Substitutions in a minibinder against a Microcoleaceae GST C-terminal domain-containing protein

The target is a GST C-terminal domain-containing protein from Microcoleaceae.

Target sequence, possibly a single domain of the protein: MVIQVVRWQYQINSATVEQAKTRLQTAFEVLAVWKHQPYLVGDQISIADITAAALLSPLALIPEYREDYPWLFERIKEIHSLCQEPFPPGL

Starting binder: SEKELEKFFDLFEGMEEKTGGSKDEAFEYALDALKRLLERFFGGDKKKAEEVFEKLKKQLEDDYKKYVKSPRDLFIIALEVILSAA

Predicted starting complex, target first:
């Protein structure tokens, strides 16, 4: 009984981890486009840039993120500037 | 690359410790920023901006309530919303 319950929990957790890892890797590759171009999709600002700049802005409060991923916070600042908004805290 | 992604998430797991466990504050700030930037993006079309905001907020709230135990989980949910917007 207990062994079967542990196996089911492990299988559920393993499948969930695998799905999350794949989606996160895909999402990070989309985000990494900002290393080499100003917008995530195409050659114009889109909802993808707005969403990323807003939802990732709390990371600016953590110095290690600012130091290790400067390309990310440069894009976040640029999107805020294009929207005529002040830079997030930490920037 | 996978190594860069792993480093990124390792740093993220320290976020709650460094911010004093402020996942609710980070979530509220992110939603406020999303609303402000959407209003600007749609050039003052507040109805369109609110429609998009409410869809994204609902998605975030459903995922936030179901899975979030740390700021890392909020970041994971944010990446999935970004995928949906792309």
């Amino acid at each position: 009984m207990v062994i079967q319950v542990v196996r089911w929990q492990y299988q559920i957790n393993s499948a969930t981890v695998e799905q999350a890892k794949t989606r996160l890797q895909t999402a990070f590759e989309v985000l990494a486009v900002w290393k080499h171009q100003p917008y995530l999709v195409g050659d114009q600002i889109s909802i993808a840039d707005i969403t990323a700049a807003a939802l990732l802005s709390p990371l600016a409060l953590i110095p290690e993120y600012r130091e290790d991923y400067p390309w990310l916070f440069e894009r976040i600042k640029e999107i805020h500037s294009l929207c005529q908004e002040p830079f997030p805290p930490g920037l | 690359s996978e190594k860069e992604l792993e480093k990124f998430f390792d740093l993220f797991e320290g976020m709650e410790e460094k911010t004093g466990g402020s996942k609710d504050e980070a979530f509220e700030y992110a939603l406020d920023a999303l609303k402000r930037l959407l209003e600007r993006f749609f050039g003052g079309d507040k109805k369109k901006a609110e429609e998009v905001f409410e869809k994204l907020k609902k998605q975030l709230e459903d995922d936030y309530k179901k899975y979030v135990k740390s700021p890392r989980d909020l970041f994971i949910i944010a990446l999935e919303v970004i995928l949906s917007a792309a």

All structures and effects below are computed rather than measured, and each outcome reflects how a predicted interface is rated.

Step 1. Leu38Glu, in helix 2 of the binder, underperforms in silico against the starting design, which serves as the reference (the best design so far). Leucine rests against the target's Ile50, whereas glutamate touches the target's Ile47 instead. Both isoleucines are nonpolar and cannot compensate a charge, which probably explains the cost.

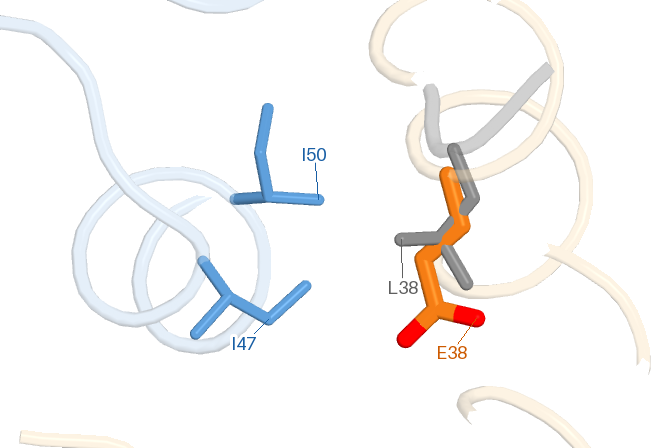
Leu38Glu beside target Ile47 and Ile50, with the old side chain in gray, the new one in orange and target residues in blue. Only one of the repeated predictions is pictured each time, with dashes for its possible hydrogen bonds; the discussion ignores those that don't recur across predictions.

Step 2. With Leu37Thr, the modelled interface deteriorates sharply. This helix 2 leucine sits among the target's Ile50, Ala53, Ala54, His80, Cys83 and Glu85, and the threonine variant cannot be placed reliably on the target. A shorter, more polar side chain presumably leaves that pocket underfilled.

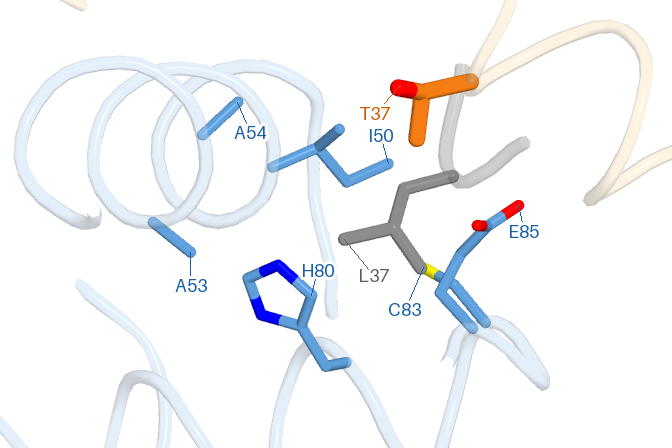
Leu37Thr among target Ile50, Ala53, Ala54, His80, Cys83 and Glu85.

Step 3. Phe8Gln, in helix 1, performs about level with the reference and is not kept. The phenylalanine contacts the target's Phe28, Tyr65, Tyr69 and Leu72. Glutamine loses Leu72 and a backbone hydrogen bond with Tyr69, but still reaches all three aromatic rings, which may be enough here.

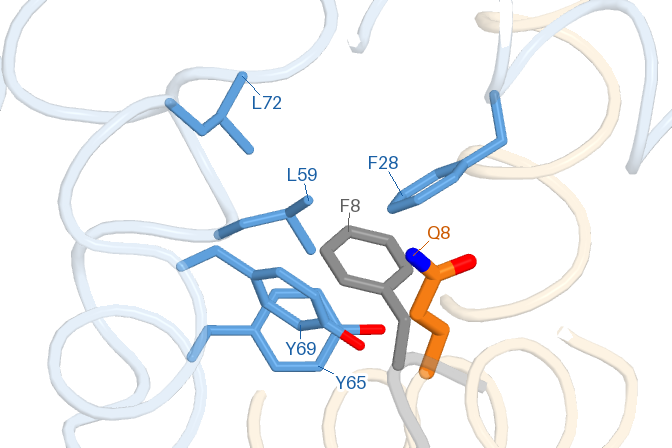
Phe8Gln with target Phe28, Leu59, Tyr65, Tyr69 and Leu72.

Step 4. Ala30Trp + Phe41Asn underperforms in silico by a wide margin, and no dependable binding arrangement emerges. In the reference, the binder's small Ala30 lies against target Leu55 and Pro58, while Phe41, farther along helix 2, covers target Ile45, Ser46, Ile47 and Ile50. Tryptophan could crowd the first site and asparagine could leave the second poorly covered, but their effects cannot be separated.

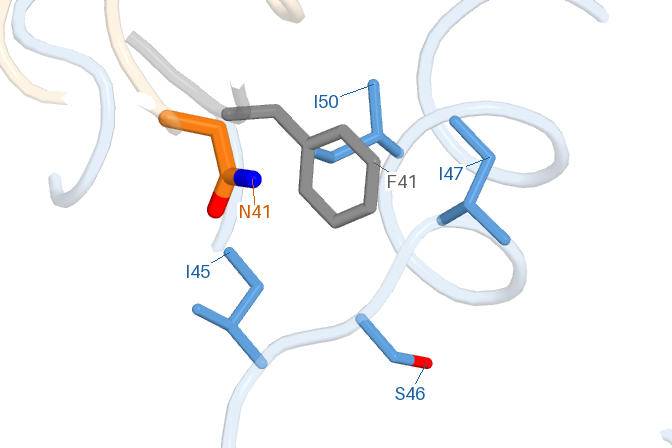
Phe41Asn with target Ile45, Ser46, Ile47 and Ile50.

Step 5. Arg36Tyr makes the modelled interface deteriorate severely, leaving the binder's placement uncertain. The helix 2 arginine lies against the target's Glu85 and forms a salt bridge with it. Tyrosine has bulk but no positive charge, so the missing ion pair is a plausible cause.

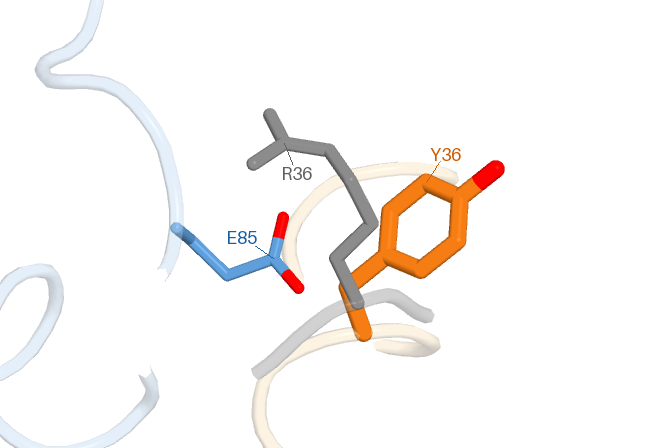
Arg36Tyr next to target Glu85.

Step 6. Leu37Glu heavily underperforms the reference in silico, with no trustworthy bound structure to inspect. In the leucine's place, glutamate would bring a carboxylate up to the target's nonpolar Ile50, Ala53 and Ala54 and close to its Glu85. Both charge burial and repulsion could contribute.

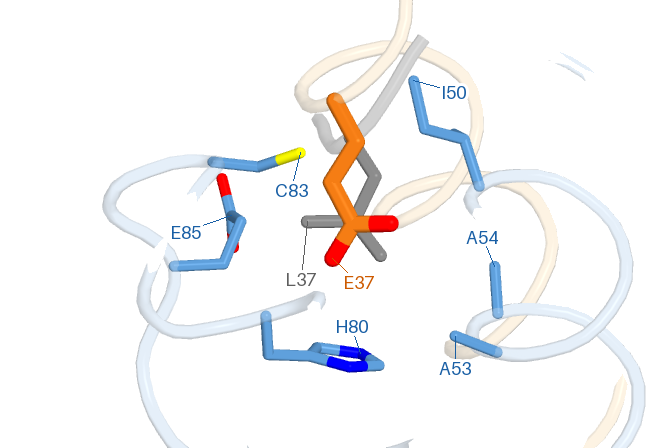
Leu37Glu surrounded by target Ile50, Ala53, Ala54, His80, Cys83 and Glu85.

Step 7. The modelled interface deteriorates with Phe8Tyr + Phe42Leu. Binder Tyr8 keeps target Phe28 and Tyr69 but gives up Tyr65, Leu72 and the backbone hydrogen bonds. In helix 2, Leu42 fails to hold the contact that phenylalanine makes with target Ile47, and binder Leu37 also loses target Ile50. The added hydroxyl, the shorter reach at position 42, or both may be responsible.

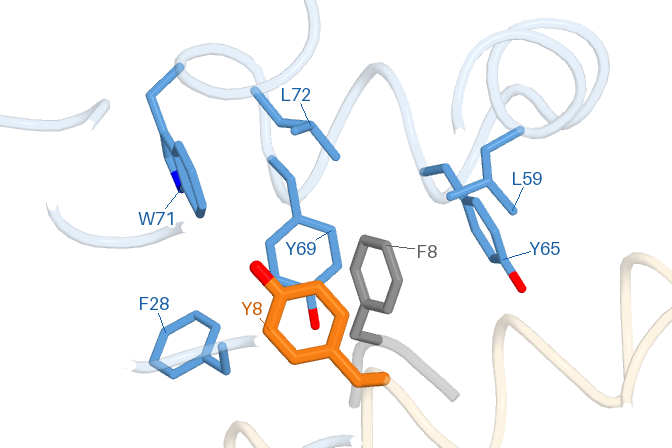
Phe8Tyr with target Phe28, Leu59, Tyr65, Tyr69, Trp71 and Leu72.

Step 8. Lys7Ile + Phe41Arg underperforms greatly in silico, and the complex is no longer predicted with confidence. In the reference, Lys7 of helix 1 only grazes the target's Asp68 and Tyr69, while Phe41 sits on a cluster of target isoleucines. A charged arginine on that cluster is the likelier problem, although neither substitution is tested alone.

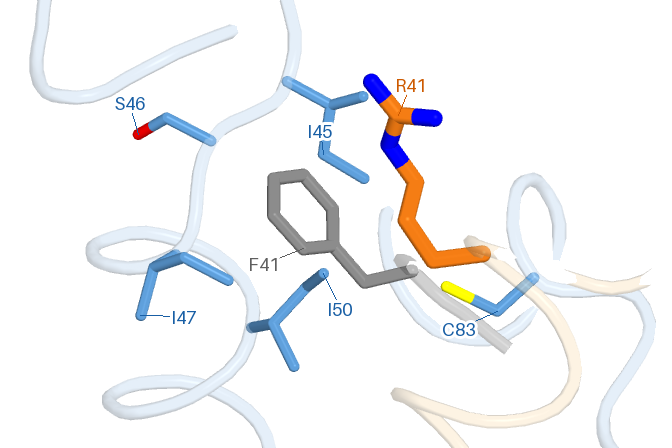
Phe41Arg with target Ile45, Ser46, Ile47, Ile50 and Cys83.

Step 9. Leu37Val brings a large deterioration of the modelled interface, again without a reliable placement. Valine is hydrophobic, so polarity alone cannot explain the results at this position. Taken with threonine and glutamate, it suggests that the pocket needs both leucine's reach and its nonpolar character. Valine and threonine also branch at the beta carbon, which generally suits a helix less well.

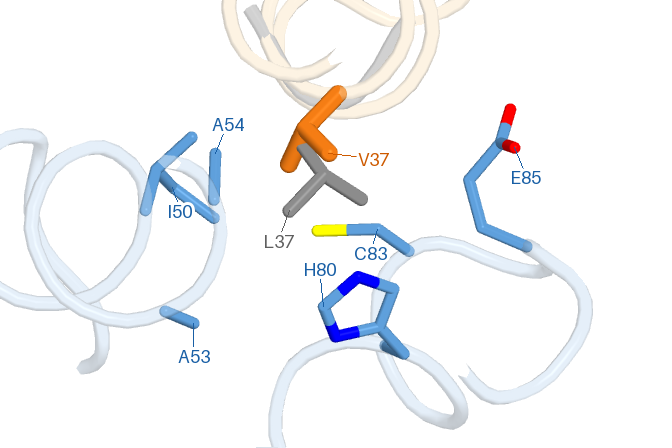
Leu37Val amid target Ile50, Ala53, Ala54, His80, Cys83 and Glu85.

Step 10. Phe12Glu, in helix 1, leaves the rating of the modelled interface essentially unchanged and is not carried forward. The ring's packing against target Leu59 and Tyr65 disappears, while the backbone hydrogen bond with Tyr65 survives. The contacts do not explain why so drastic a change in chemistry is tolerated.

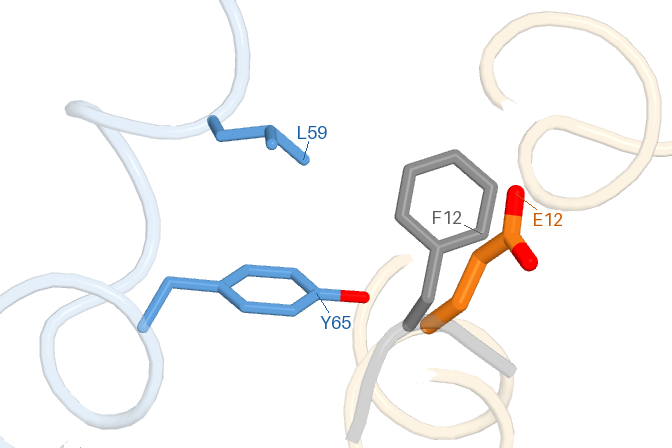
Phe12Glu beside target Leu59 and Tyr65.

Step 11. Met15Phe outperforms the starting design in silico and becomes the reference. Methionine at this helix 1 position touches target Pro58 and Ile62, and phenylalanine keeps only Ile62. Elsewhere, binder Phe12 gains target Ile62 and binder Leu34 gains target Thr51, while some other contacts drop out. A rigid ring may organize the neighboring nonpolar packing better, though the contact changes are mixed.

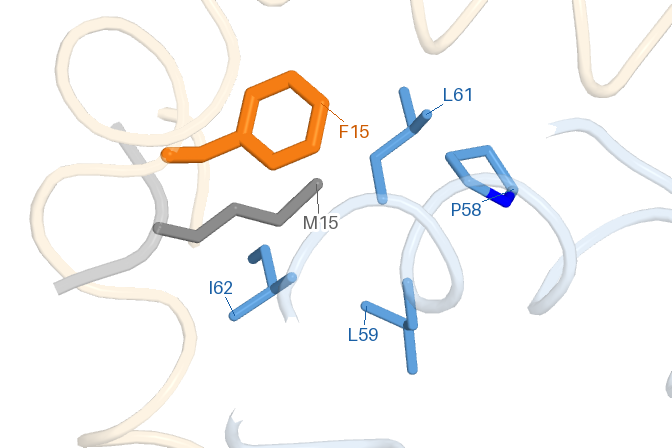
Met15Phe with target Pro58, Leu59, Leu61 and Ile62.

Step 12. Phe41Leu + Ala86Leu roughly matches the reference in silico, and neither substitution is kept. Binder Leu41 loses target Ser46 but still covers Ile45, Ile47 and Ile50. At the binder's C terminus, Leu86 settles against target Val30 and Val41, which alanine hardly reaches. Leucine may be an adequate hydrophobic replacement at position 41, or a gain at one site may offset a loss at the other.

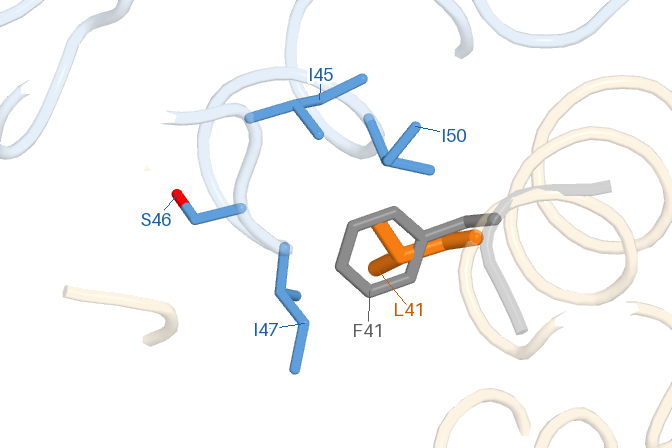
Phe41Leu against target Ile45, Ser46, Ile47 and Ile50.

Step 13. With Ala78Phe, the modelled interface improves greatly, and the substitution joins Phe15 in the reference. Both side chains at this helix 4 position contact the target's Leu55, but a phenyl ring offers far more nonpolar surface than a methyl group and probably fills space that alanine leaves open. Contacts also shift elsewhere: binder Leu83 regains target Thr26, and binder Thr19 replaces Phe12 against target Ile62.

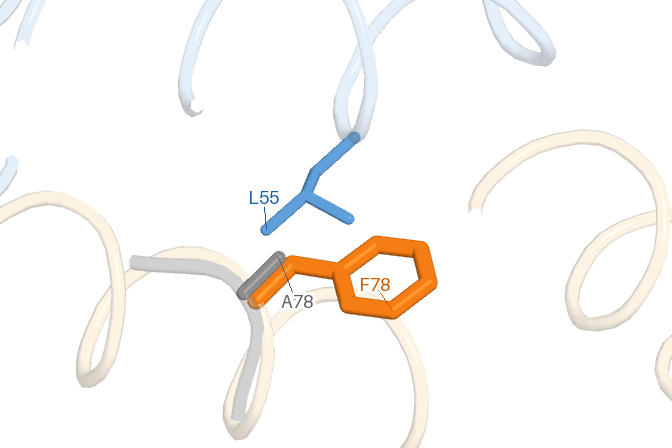
Ala78Phe next to target Leu55.

Step 14. Leu38Arg + Val68Met strongly underperforms the reference in silico. Like glutamate earlier, binder Arg38 trades target Ile50 for Ile47. The binder shifts on the target, and its Phe41 loses hold of that same Ile47. Position 68, in a binder loop, makes no consistent target contact with either side chain, so suspicion falls on the charge at 38, although an indirect effect of methionine remains possible.

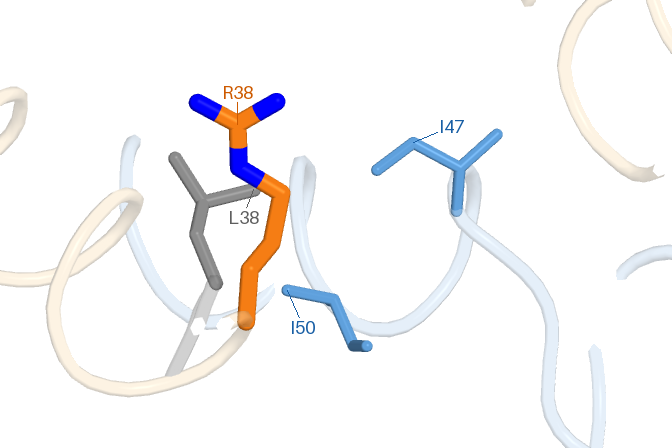
Leu38Arg beside target Ile47 and Ile50.

Step 15. Phe9Leu makes no appreciable difference in silico, so the reference stands. In that design, Phe9 of helix 1 only brushes the target's Val2 and Tyr65, and leucine brushes just Tyr65. There seems to be little direct contact to lose.

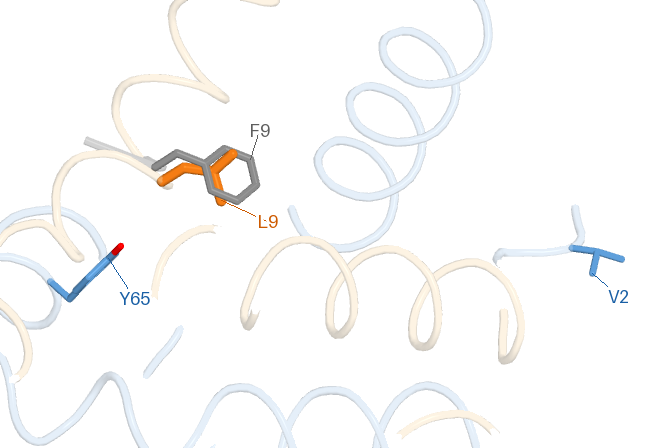
Phe9Leu with target Val2 and Tyr65.

Step 16. Phe9Leu + Phe75Leu outperforms the reference in silico, and both substitutions are kept. Binder Leu9 again makes only glancing contact with target Tyr65. In helix 4, Phe75 touches target Leu56, Pro58 and Leu59, whereas Leu75 keeps only Leu59. Meanwhile, binder Phe8 gains target Leu59, and binder Phe12 gains target Pro58 and Ile62. Since Phe9Leu alone is neutral, the gain points to Phe75Leu, at least in this pairing. The smaller side chain may give helix 1 room to settle against the target.

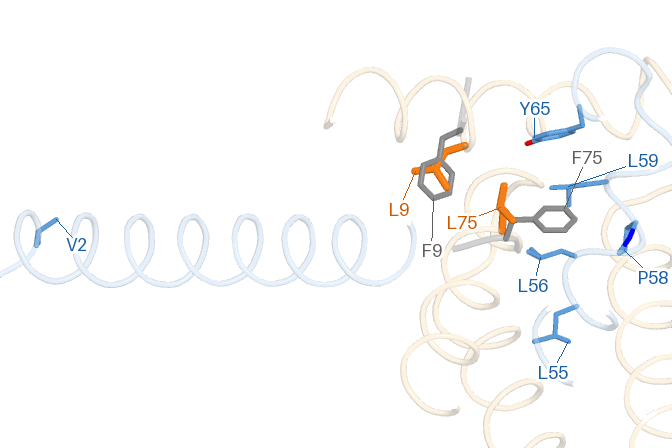
Phe9Leu + Phe75Leu with target Val2, Leu55, Leu56, Pro58, Leu59 and Tyr65.

The best design overall carries Phe9Leu + Met15Phe + Phe75Leu + Ala78Phe. It far outperforms the starting binder in silico, and its interface is predicted with confidence.

Final sequence: SEKELEKFLDLFEGFEEKTGGSKDEAFEYALDALKRLLERFFGGDKKKAEEVFEKLKKQLEDDYKKYVKSPRDLLIIFLEVILSAA

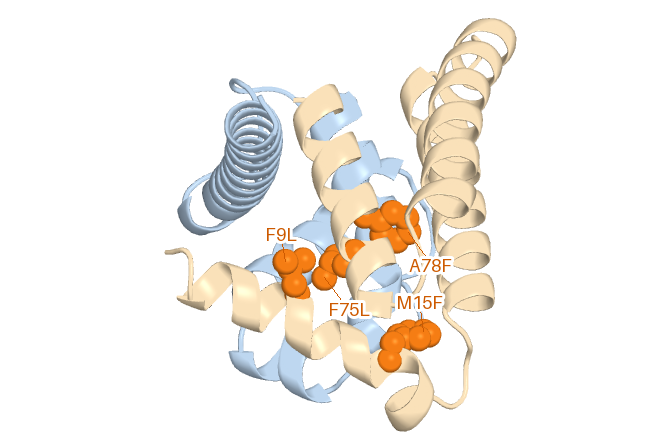
The whole final complex, with the target in pale blue, the binder in pale orange and side chains that differ from the start as orange spheres.

For this target, the predictions favor a largely hydrophobic binding face with side chains sized to each site. Around the target's helical stretch from Leu55 to Ile62, they prefer phenylalanine at binder position 78, which gives the largest gain, and at 15, but the smaller leucine at 75 (tested alongside Leu9). On binder helix 2, they favor Leu37 in the pocket between target Ile50 and His80, Arg36 paired with target Glu85, and large nonpolar residues at 38, 41 and 42 over the target's isoleucine cluster.

Binder positions 8, 9 and 12 appear more forgiving, accepting glutamine, leucine and glutamate respectively in the backgrounds tested. The predictions argue against shortening or charging Leu37, giving up the salt bridge at 36, or placing a charge at 38. On the weaker evidence of paired substitutions, they also disfavor a polar or charged residue at 41 and a bulky one at 30.